# Substitutions in a minibinder against a bacterial nitroreductase domain-containing protein

The target was a bacterial nitroreductase domain-containing protein.

Target sequence: MSIDFSLRDPLPGVVEQLSHRWSPRAFTETSLAPEVLARIIDAARFAPSCFNAQPWRFYTSNDSNFADYLALLVDANQLWAKEAAVIGFLVAKKNFEHNGKPNAHSGFDSGAAWMSMVLQAQHEGLHCHGMAGIHKDAANAFFALDNNSDELIMAFALGKLGNTADLPEALRSKEVPSPRKPLQEIWVQK

Starting binder sequence: ELTPPQEKVRREMRKVPEAQREQVLQEFLASSKNIGGNPDEVLDEYARFIKRKVDAASAAKDQ

Here is the predicted structure of the unmutated complex.
């Protein structure tokens, strides 16, 4: 099934990978070779960061603990994410390792790593969907996170695109590449 | 490489917490009338059995 990108309106010359990246919810479960997942996570390592601190930490499920990872999502997200190949979580280290001082850019830098990972997944013919709907206390406990040093940024689903018809009806109309704000709205020339 | 029925079982079983998987298998074996039959048909039946248990557990969590 081809994807309708008609709502995406990039200027000529924008790299097609960027304008064609989107966040589907319909996955078909396909085993990921370990080396494919490794390449996807490895791509995150090349994101820039303040003082090269590389504050991002990726947690990814396997067949043994997939049910545990899935249970950390709120119920509304479990309904569709259960068909993904991998459920993952992104955590940011809050402090610089070398001096212990707060790293104000740790969340921002982790977002760059996230996007790098997503672009590699897209290159592999896969898709990612990021989620905020998490049982935060359960996730903090499950990953043994320390609130003084760790910030749970987001969850994500990773997998091969599935059929929209398999989604709960309420989600089907949202299964399209979304439009973007006008360039003039996000680009303030002061 | 897994056959299609084997893949269906893997897909459903990974949704079951690991500690419960042996019990799910034993419950299926105790309840199935056709264990000695066609292996692919038994695996399809098992996948449906696992799916029913997973769906039932999800309904219980909503309480």
């Amino acid at each position: 099934m081809s994807i309708d990108f008609s709502l995406r309106d990039p200027l000529p010359g924008v790299v097609e990978q960027l304008s064609h990246r989107w966040s589907p919810r319909a996955f078909t479960e396909t085993s990921l070779a370990p080396e494919v997942l490794a390449r996807i996570i490895d791509a995150a390592r090349f994101a820039p960061s303040c003082f090269n601190a590389q504050p991002w930490r990726f947690y990814t499920s396997n067949d043994s603990n997939f049910a545990d990872y899935l249970a950390l999502l709120v119920d509304a997200n479990q309904l569709w994410a259960k068909e993904a190949a991998v459920i993952g979580f992104l955590v940011a280290k809050k402090n610089f390792e070398h001096n212990g001082k707060p790293n104000a850019h740790s969340g921002f830098d982790s977002g760059a790593a996230w996007m790098s990972m997503v672009l590699q997944a897209q290159h592999e013919g896969l898709h990612c969907h990021g989620m905020a709907g998490i049982h935060k206390d359960a996730a903090n406990a499950f990953f043994a996170l320390d609130n003084n040093s760790d910030e749970l940024i987001m969850a994500f689903a990773l997998g091969k695109l599935g059929n929209t018809a398999d989604l709960p009806e309420a989600l089907r109309s949202k299964e399209v590449p979304s439009p973007r704000k006008p360039l003039q709205e996000i680009w303030v020339q002061k | 490489e897994l056959t299609p029925p084997q893949e269906k079982v893997r897909r459903e079983m990974r949704k079951v917490p690991e500690a419960q998987r042996e019990q799910v298998l034993q419950e299926f074996l105790a309840s199935s009338k056709n264990i000695g039959g066609n292996p692919d048909e038994v695996l399809d039946e098992y996948a449906r059995f696992i799916k029913r248990k997973v769906d039932a557990a999800s309904a219980a969590k909503d309480q």

Every structure and every effect on binding described here came from computational prediction, and none was measured.

## Helix 1 and the loop that follows it

The first variant, R11F+E12Q, changed neighbouring residues in binder helix 1, and its predicted effect was strongly positive. The starting design had no reliable placement on the target, but now Phe11 lay against the target loop residues Glu29 and Thr30, and Gln12 hydrogen-bonded to Glu29. The aromatic ring offered a broad packing surface, while the neutral amide may have relieved repulsion from Glu29. Neither substitution could be credited alone, and both entered the baseline, the best design so far against which each new variant was compared.

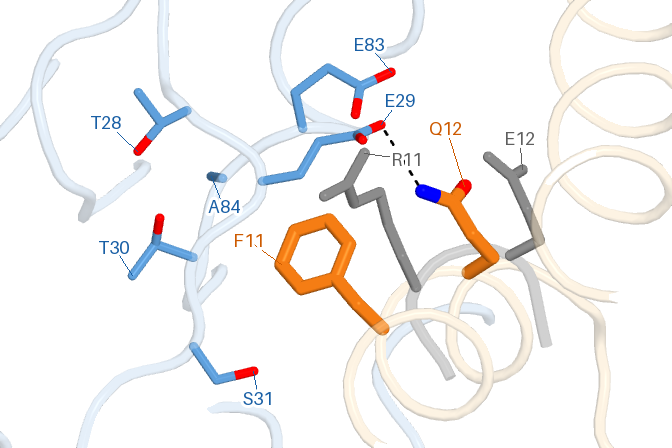
R11F+E12Q near target Glu29, Thr30 and Glu83, with old side chains in gray, new ones in orange and target residues in blue. Throughout, dashed lines are the polar contacts of just the one model drawn; some don't hold up in repeat predictions, and the text doesn't count them.

R14V+P17T, in helix 1 and the following loop, was expected to reduce affinity greatly. In the baseline, binder Arg14 rested against target Asp63, Phe66 and Ala85, hydrogen-bonded to the backbone of Ala84 and Ala85, and shared a main-chain hydrogen bond with Ala67. Binder Pro17 also touched Ala67. The variant could not be placed reliably, plausibly because valine lacks arginine's reach and side-chain hydrogen-bond donors.

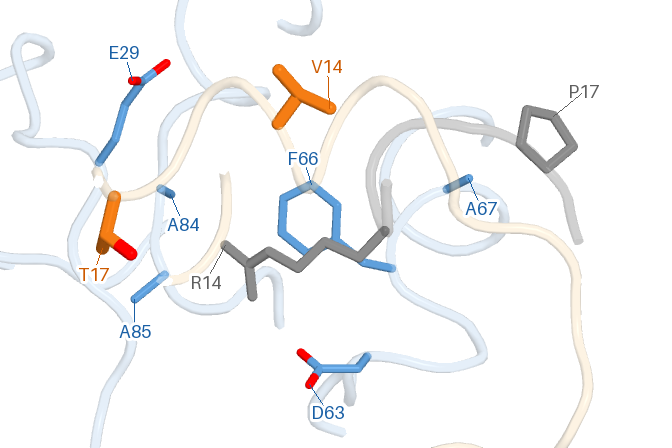
R14V+P17T laid onto the baseline pose, beside target Asp63, Phe66, Ala67 and Ala85.

For R14V+K61N, the predicted effect was strongly negative. Binder Lys61, in helix 3, had hydrogen-bonded to target Gln78, a gap that the shorter asparagine might not span. No dependable complex emerged even with Pro17 intact, which cast suspicion on R14V without isolating it.

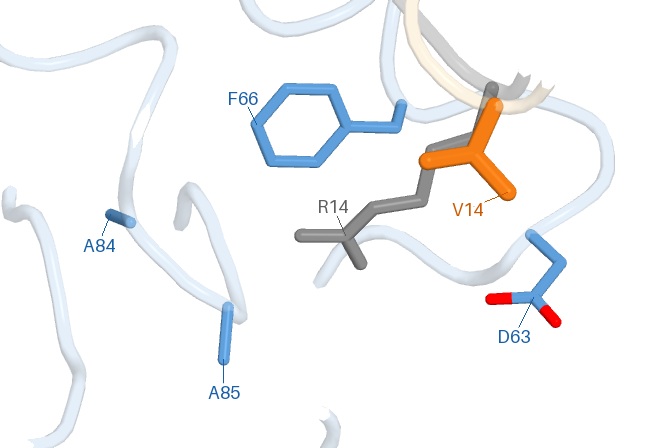
R14V among target Asp63, Phe66, Ala84 and Ala85.

K15V+P17I had a large negative predicted effect. Lys15 of binder helix 1 had formed salt bridges with target Glu29 and Glu83, linking acidic residues far apart in sequence. Valine cannot pair with either charge, and isoleucine removed the proline ring that lay on target Ala67. Either loss could explain why the binder's position became uncertain.

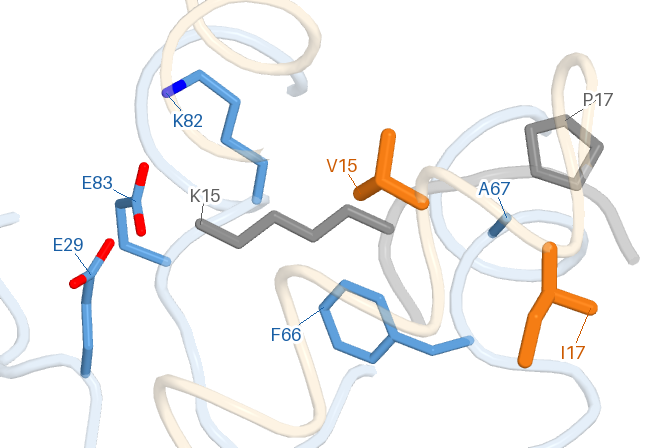
K15V+P17I superimposed on the baseline pose, with target Glu29, Ala67 and Glu83.

## Helices 2 and 3 alongside helix 1

V16D+R21L, in the binder's loop and helix 2, was expected to reduce affinity sharply. Val16 had only grazed target Ala67, whereas Arg21 had hydrogen-bonded to the backbone of target Asp63. Leucine's side chain cannot donate that bond, and aspartate added a negative charge near an already acidic surface. With no trustworthy pose for the variant, both explanations remained inferences.

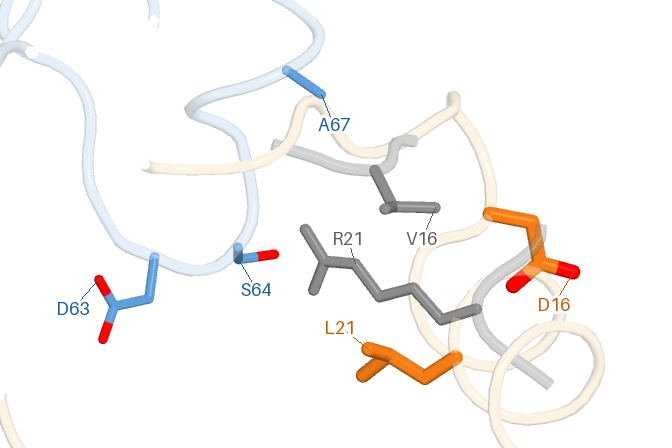
V16D+R21L laid onto the baseline pose, near target Asp63, Ser64 and Ala67.

The predicted effect of Q12M+S58R was strongly negative, and no clear binding mode remained. Methionine removed the amide through which binder Gln12 had bonded to target Glu29. In helix 3, Ser58 had sat against target Lys82, so arginine there may have brought two positive charges together.

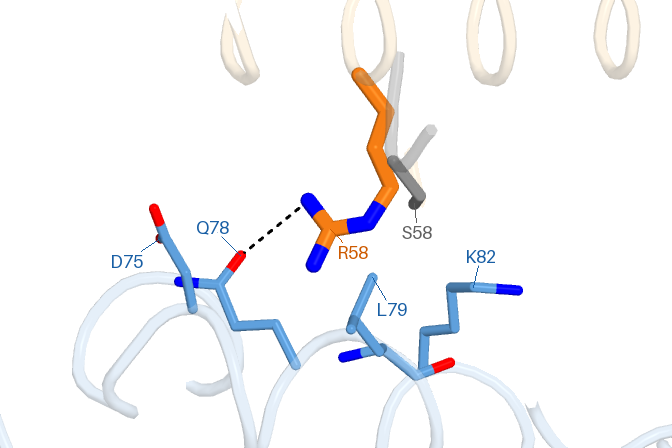
S58R facing target Asp75, Gln78, Leu79 and Lys82.

R14M+E18N was expected to reduce affinity by a wide margin. Glu18 of binder helix 2 had hydrogen-bonded to target Ser64, and asparagine is shorter and uncharged. Methionine kept much of Arg14's length but none of its polar tip. The lack of a settled pose fitted the idea that length alone was insufficient at position 14, although E18N may have contributed.

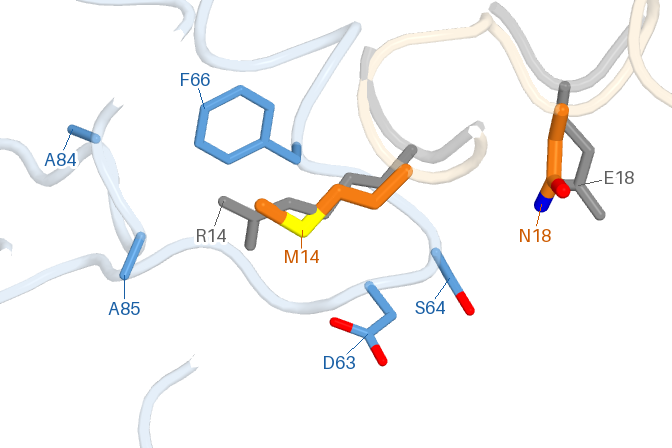
R14M+E18N with target Asp63, Ser64, Phe66 and Ala85.

With E18H+K51S, the predicted effect was large and negative. Lys51 of binder helix 3 had made a salt bridge with target Glu29, which serine could not replace. Histidine can form hydrogen bonds, but its ring may have suited target Ser64 less well than the flexible glutamate. The variant had no reliable placement from which to judge this.

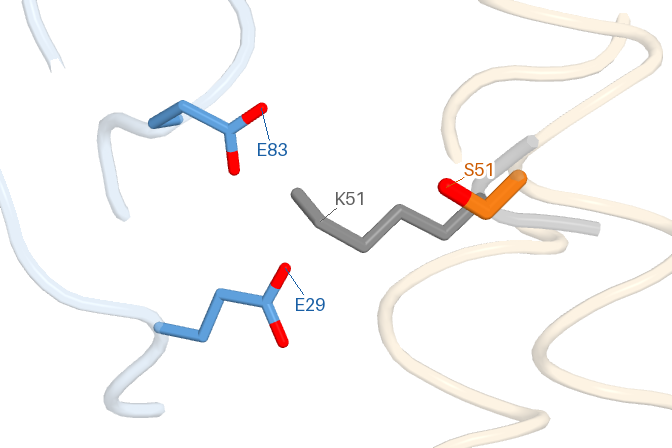
K51S beside target Glu29 and Glu83.

P17K+K61G was expected to reduce affinity greatly. Here a complex could still be modelled: binder Lys17 touched target Ala67 as proline had, while Gly61 lost the hydrogen bond to target Gln78 and made no lasting contact. That loss may have mattered, as may extra flexibility, since proline stiffens a loop and glycine tends to loosen a helix.

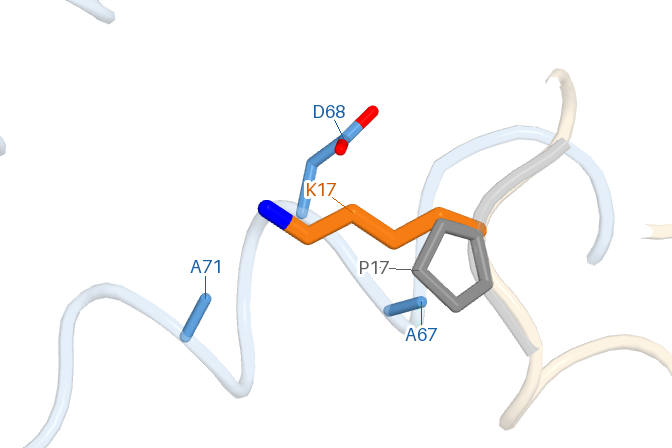
P17K next to target Ala67, Asp68 and Ala71.

K15V+R21D had a strongly negative predicted effect and left the binder without a credible pose. It removed both the lysine that paired with target Glu29 and Glu83 and the arginine that bonded to the backbone of target Asp63. The new aspartate may also have repelled Asp63.

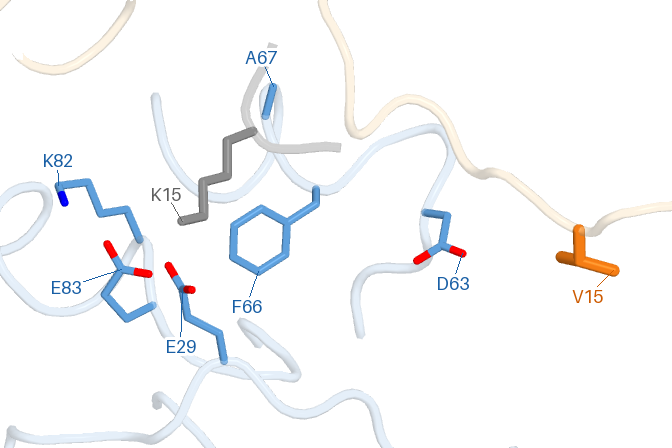
K15V overlaid on the baseline pose, with target Glu29, Phe66 and Glu83.

## The helix 1 face at the target's loops

F11E+R14S was expected to reduce affinity severely. Glutamate put a negative charge where the binder's ring had met target Glu29, and serine was probably too short to reach the backbone of target Ala84 and Ala85. The prediction no longer settled on a bound arrangement.

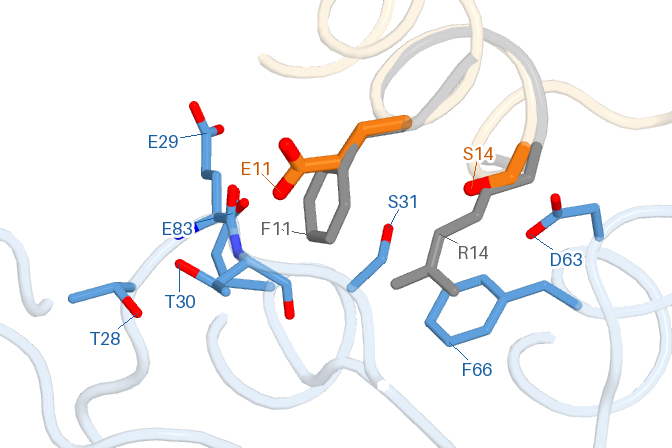
F11E+R14S laid onto the baseline pose, near target Glu29, Thr30, Asp63 and Phe66.

For F11K+D62K, the predicted effect was strongly negative. Binder Lys11 kept contact with target Thr30 but not Glu29, and Lys62 in helix 3 lost the packing that Asp62 had made on target Leu79. Helix 1 contacts also shifted: binder Arg10 and Arg14 picked up Thr30, Gln12 lost its bond to Glu29, and Arg14 stopped packing against target Asp63 and Ala85. A complementary charge at position 11 thus seemed a poor replacement for the ring, although D62K could share the blame.

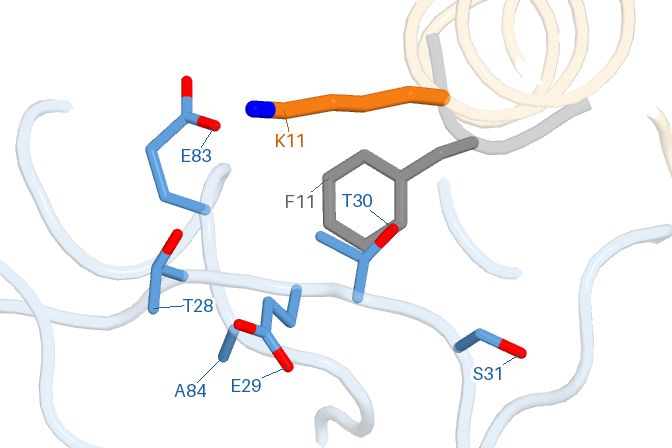
F11K beside target Glu29, Thr30 and Glu83.

R14Y+E18N was expected to reduce affinity greatly, and its placement was uncertain. Tyrosine is large and can donate a hydrogen bond, but its rigid ring probably could not reproduce arginine's fit to the target backbone. E18N again put the bond to target Ser64 at risk, so the two effects could not be separated.

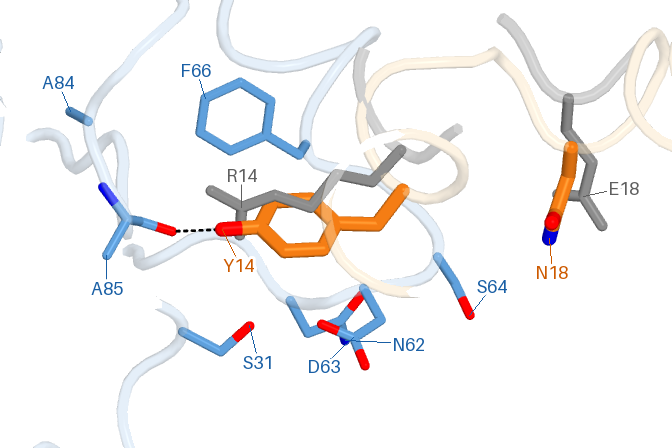
R14Y+E18N among target Asp63, Ser64, Phe66 and Ala85.

## Around target Lys82 and the neighbouring loops

Q20E+S58L was expected to enhance affinity. Binder position 20, in helix 2, made no persistent target contact before or after, while Leu58 lay against target Lys82 as serine had. Leucine may have covered the lysine's hydrocarbon stem better, and it also favors helices, though a contribution from Q20E could not be excluded. Elsewhere, binder Phe11 gained packing on target Glu83, and binder Lys51 came near the like-charged Lys82. This variant became the baseline.

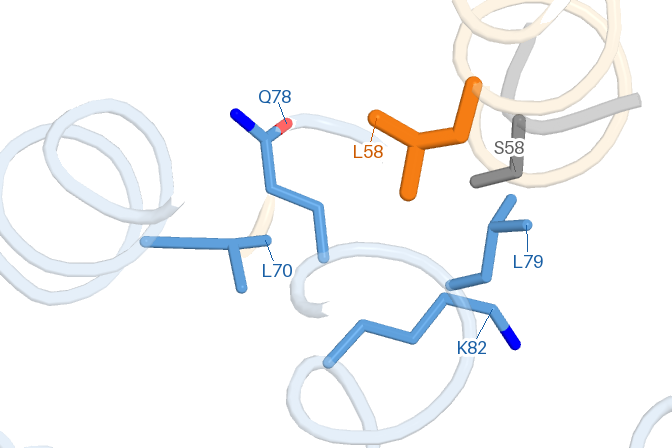
S58L facing target Leu70, Gln78, Leu79 and Lys82.

Against that baseline, Q12H+R14S had a large negative predicted effect. Histidine may not have matched the geometry of glutamine's bond to target Glu29, and serine removed most of the side chain that had reached target Phe66 and Ala85. No dependable pose was found.

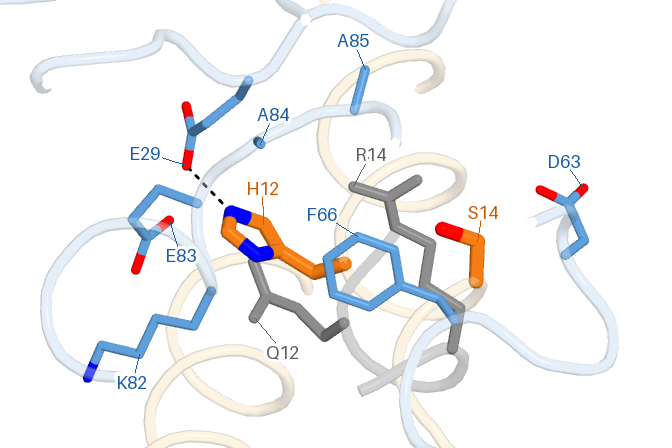
Q12H+R14S with target Glu29, Asp63, Phe66 and Ala85.

F11T+E18H was expected to reduce affinity sharply. Binder Thr11 touched only target Glu29, where phenylalanine had also covered Thr30 and Glu83, and His18 merely brushed target Ser64 in place of a hydrogen bond. Binder Lys51 lost its salt bridges to Glu29 and Glu83, while binder Lys15 came against the positively charged target Lys82. The substitutions appeared to disturb charge pairing beyond their own positions.

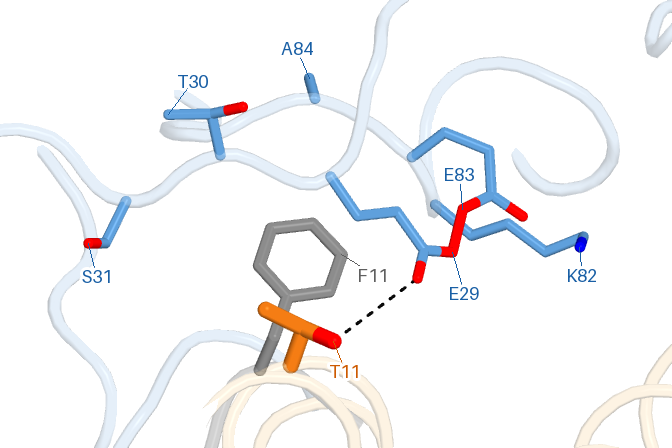
F11T near target Glu29, Thr30, Lys82 and Glu83.

The predicted effect of L58I+D62A, both in helix 3, was positive. Binder Ile58 contacted target Gln78 and Leu79 as well as Lys82, suggesting that its branching fitted this helical surface better than leucine's. Ala62 kept the contact with Leu79 without holding a charge against that nonpolar side chain. Either could have helped, and both were carried into the baseline.

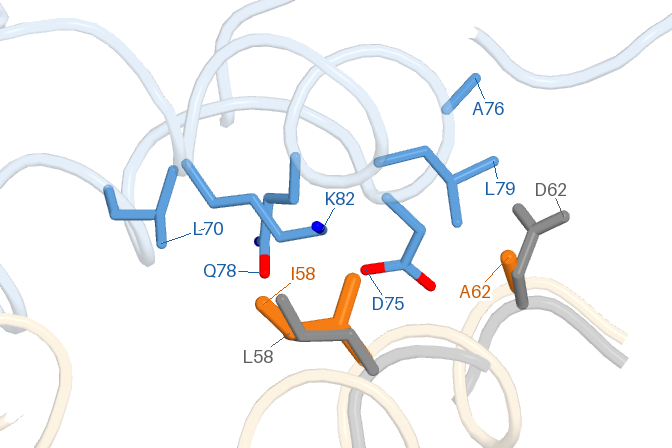
L58I+D62A against target Gln78, Leu79 and Lys82.

F11E+R14S, tried again on this baseline, was expected to reduce affinity greatly. It removed the ring lying on target Glu29, Thr30 and Glu83 together with the arginine that bonded to the target backbone, and the binder could not be positioned with confidence. The revised helix 3 apparently could not compensate.

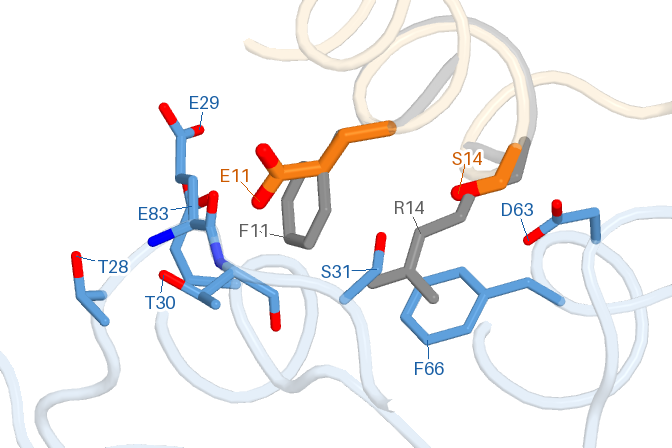
F11E+R14S superimposed on the baseline pose, beside target Glu29, Thr30, Phe66 and Glu83.

## The whole interface

The best design overall carried R11F+E12Q+Q20E+S58I+D62A. Together these substitutions were expected to enhance affinity greatly over the start, and the interface was predicted with confidence.

Final binder sequence: ELTPPQEKVRFQMRKVPEAEREQVLQEFLASSKNIGGNPDEVLDEYARFIKRKVDAAIAAKAQ

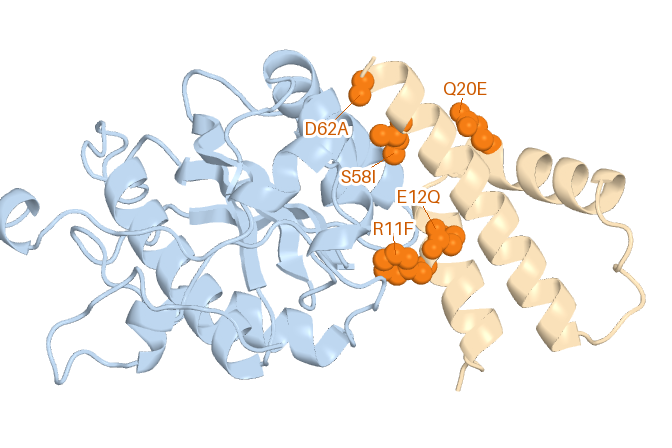
The final complex, with the target in pale blue, the binder in pale orange and side chains that differ from the start as orange spheres.

Because substitutions always came in pairs, preferences at single positions remained inferences. In binder helix 1, the predictions favored an aromatic ring at position 11 over target Glu29, Thr30 and Glu83, a neutral amide at 12 for Glu29, and arginine at 14 to reach the backbone of target Ala84 and Ala85. They also favored lysines at binder positions 15 and 51 to pair with Glu29 and Glu83.

Around that centre, the favored binder kept Pro17 on target Ala67, Glu18 bonded to target Ser64, and Arg21 bonded to the backbone of target Asp63 and Ser64. Helix 3 did best with nonpolar residues at 58 and 62, isoleucine and alanine, against the target helix bearing Leu79 and Lys82, and with Lys61 reaching target Gln78.

The predictions disfavored every variant that replaced Arg14, put a charged or small residue at position 11, or removed the lysines facing the target's glutamates. They favored preserving this polar network while adding nonpolar packing beside it.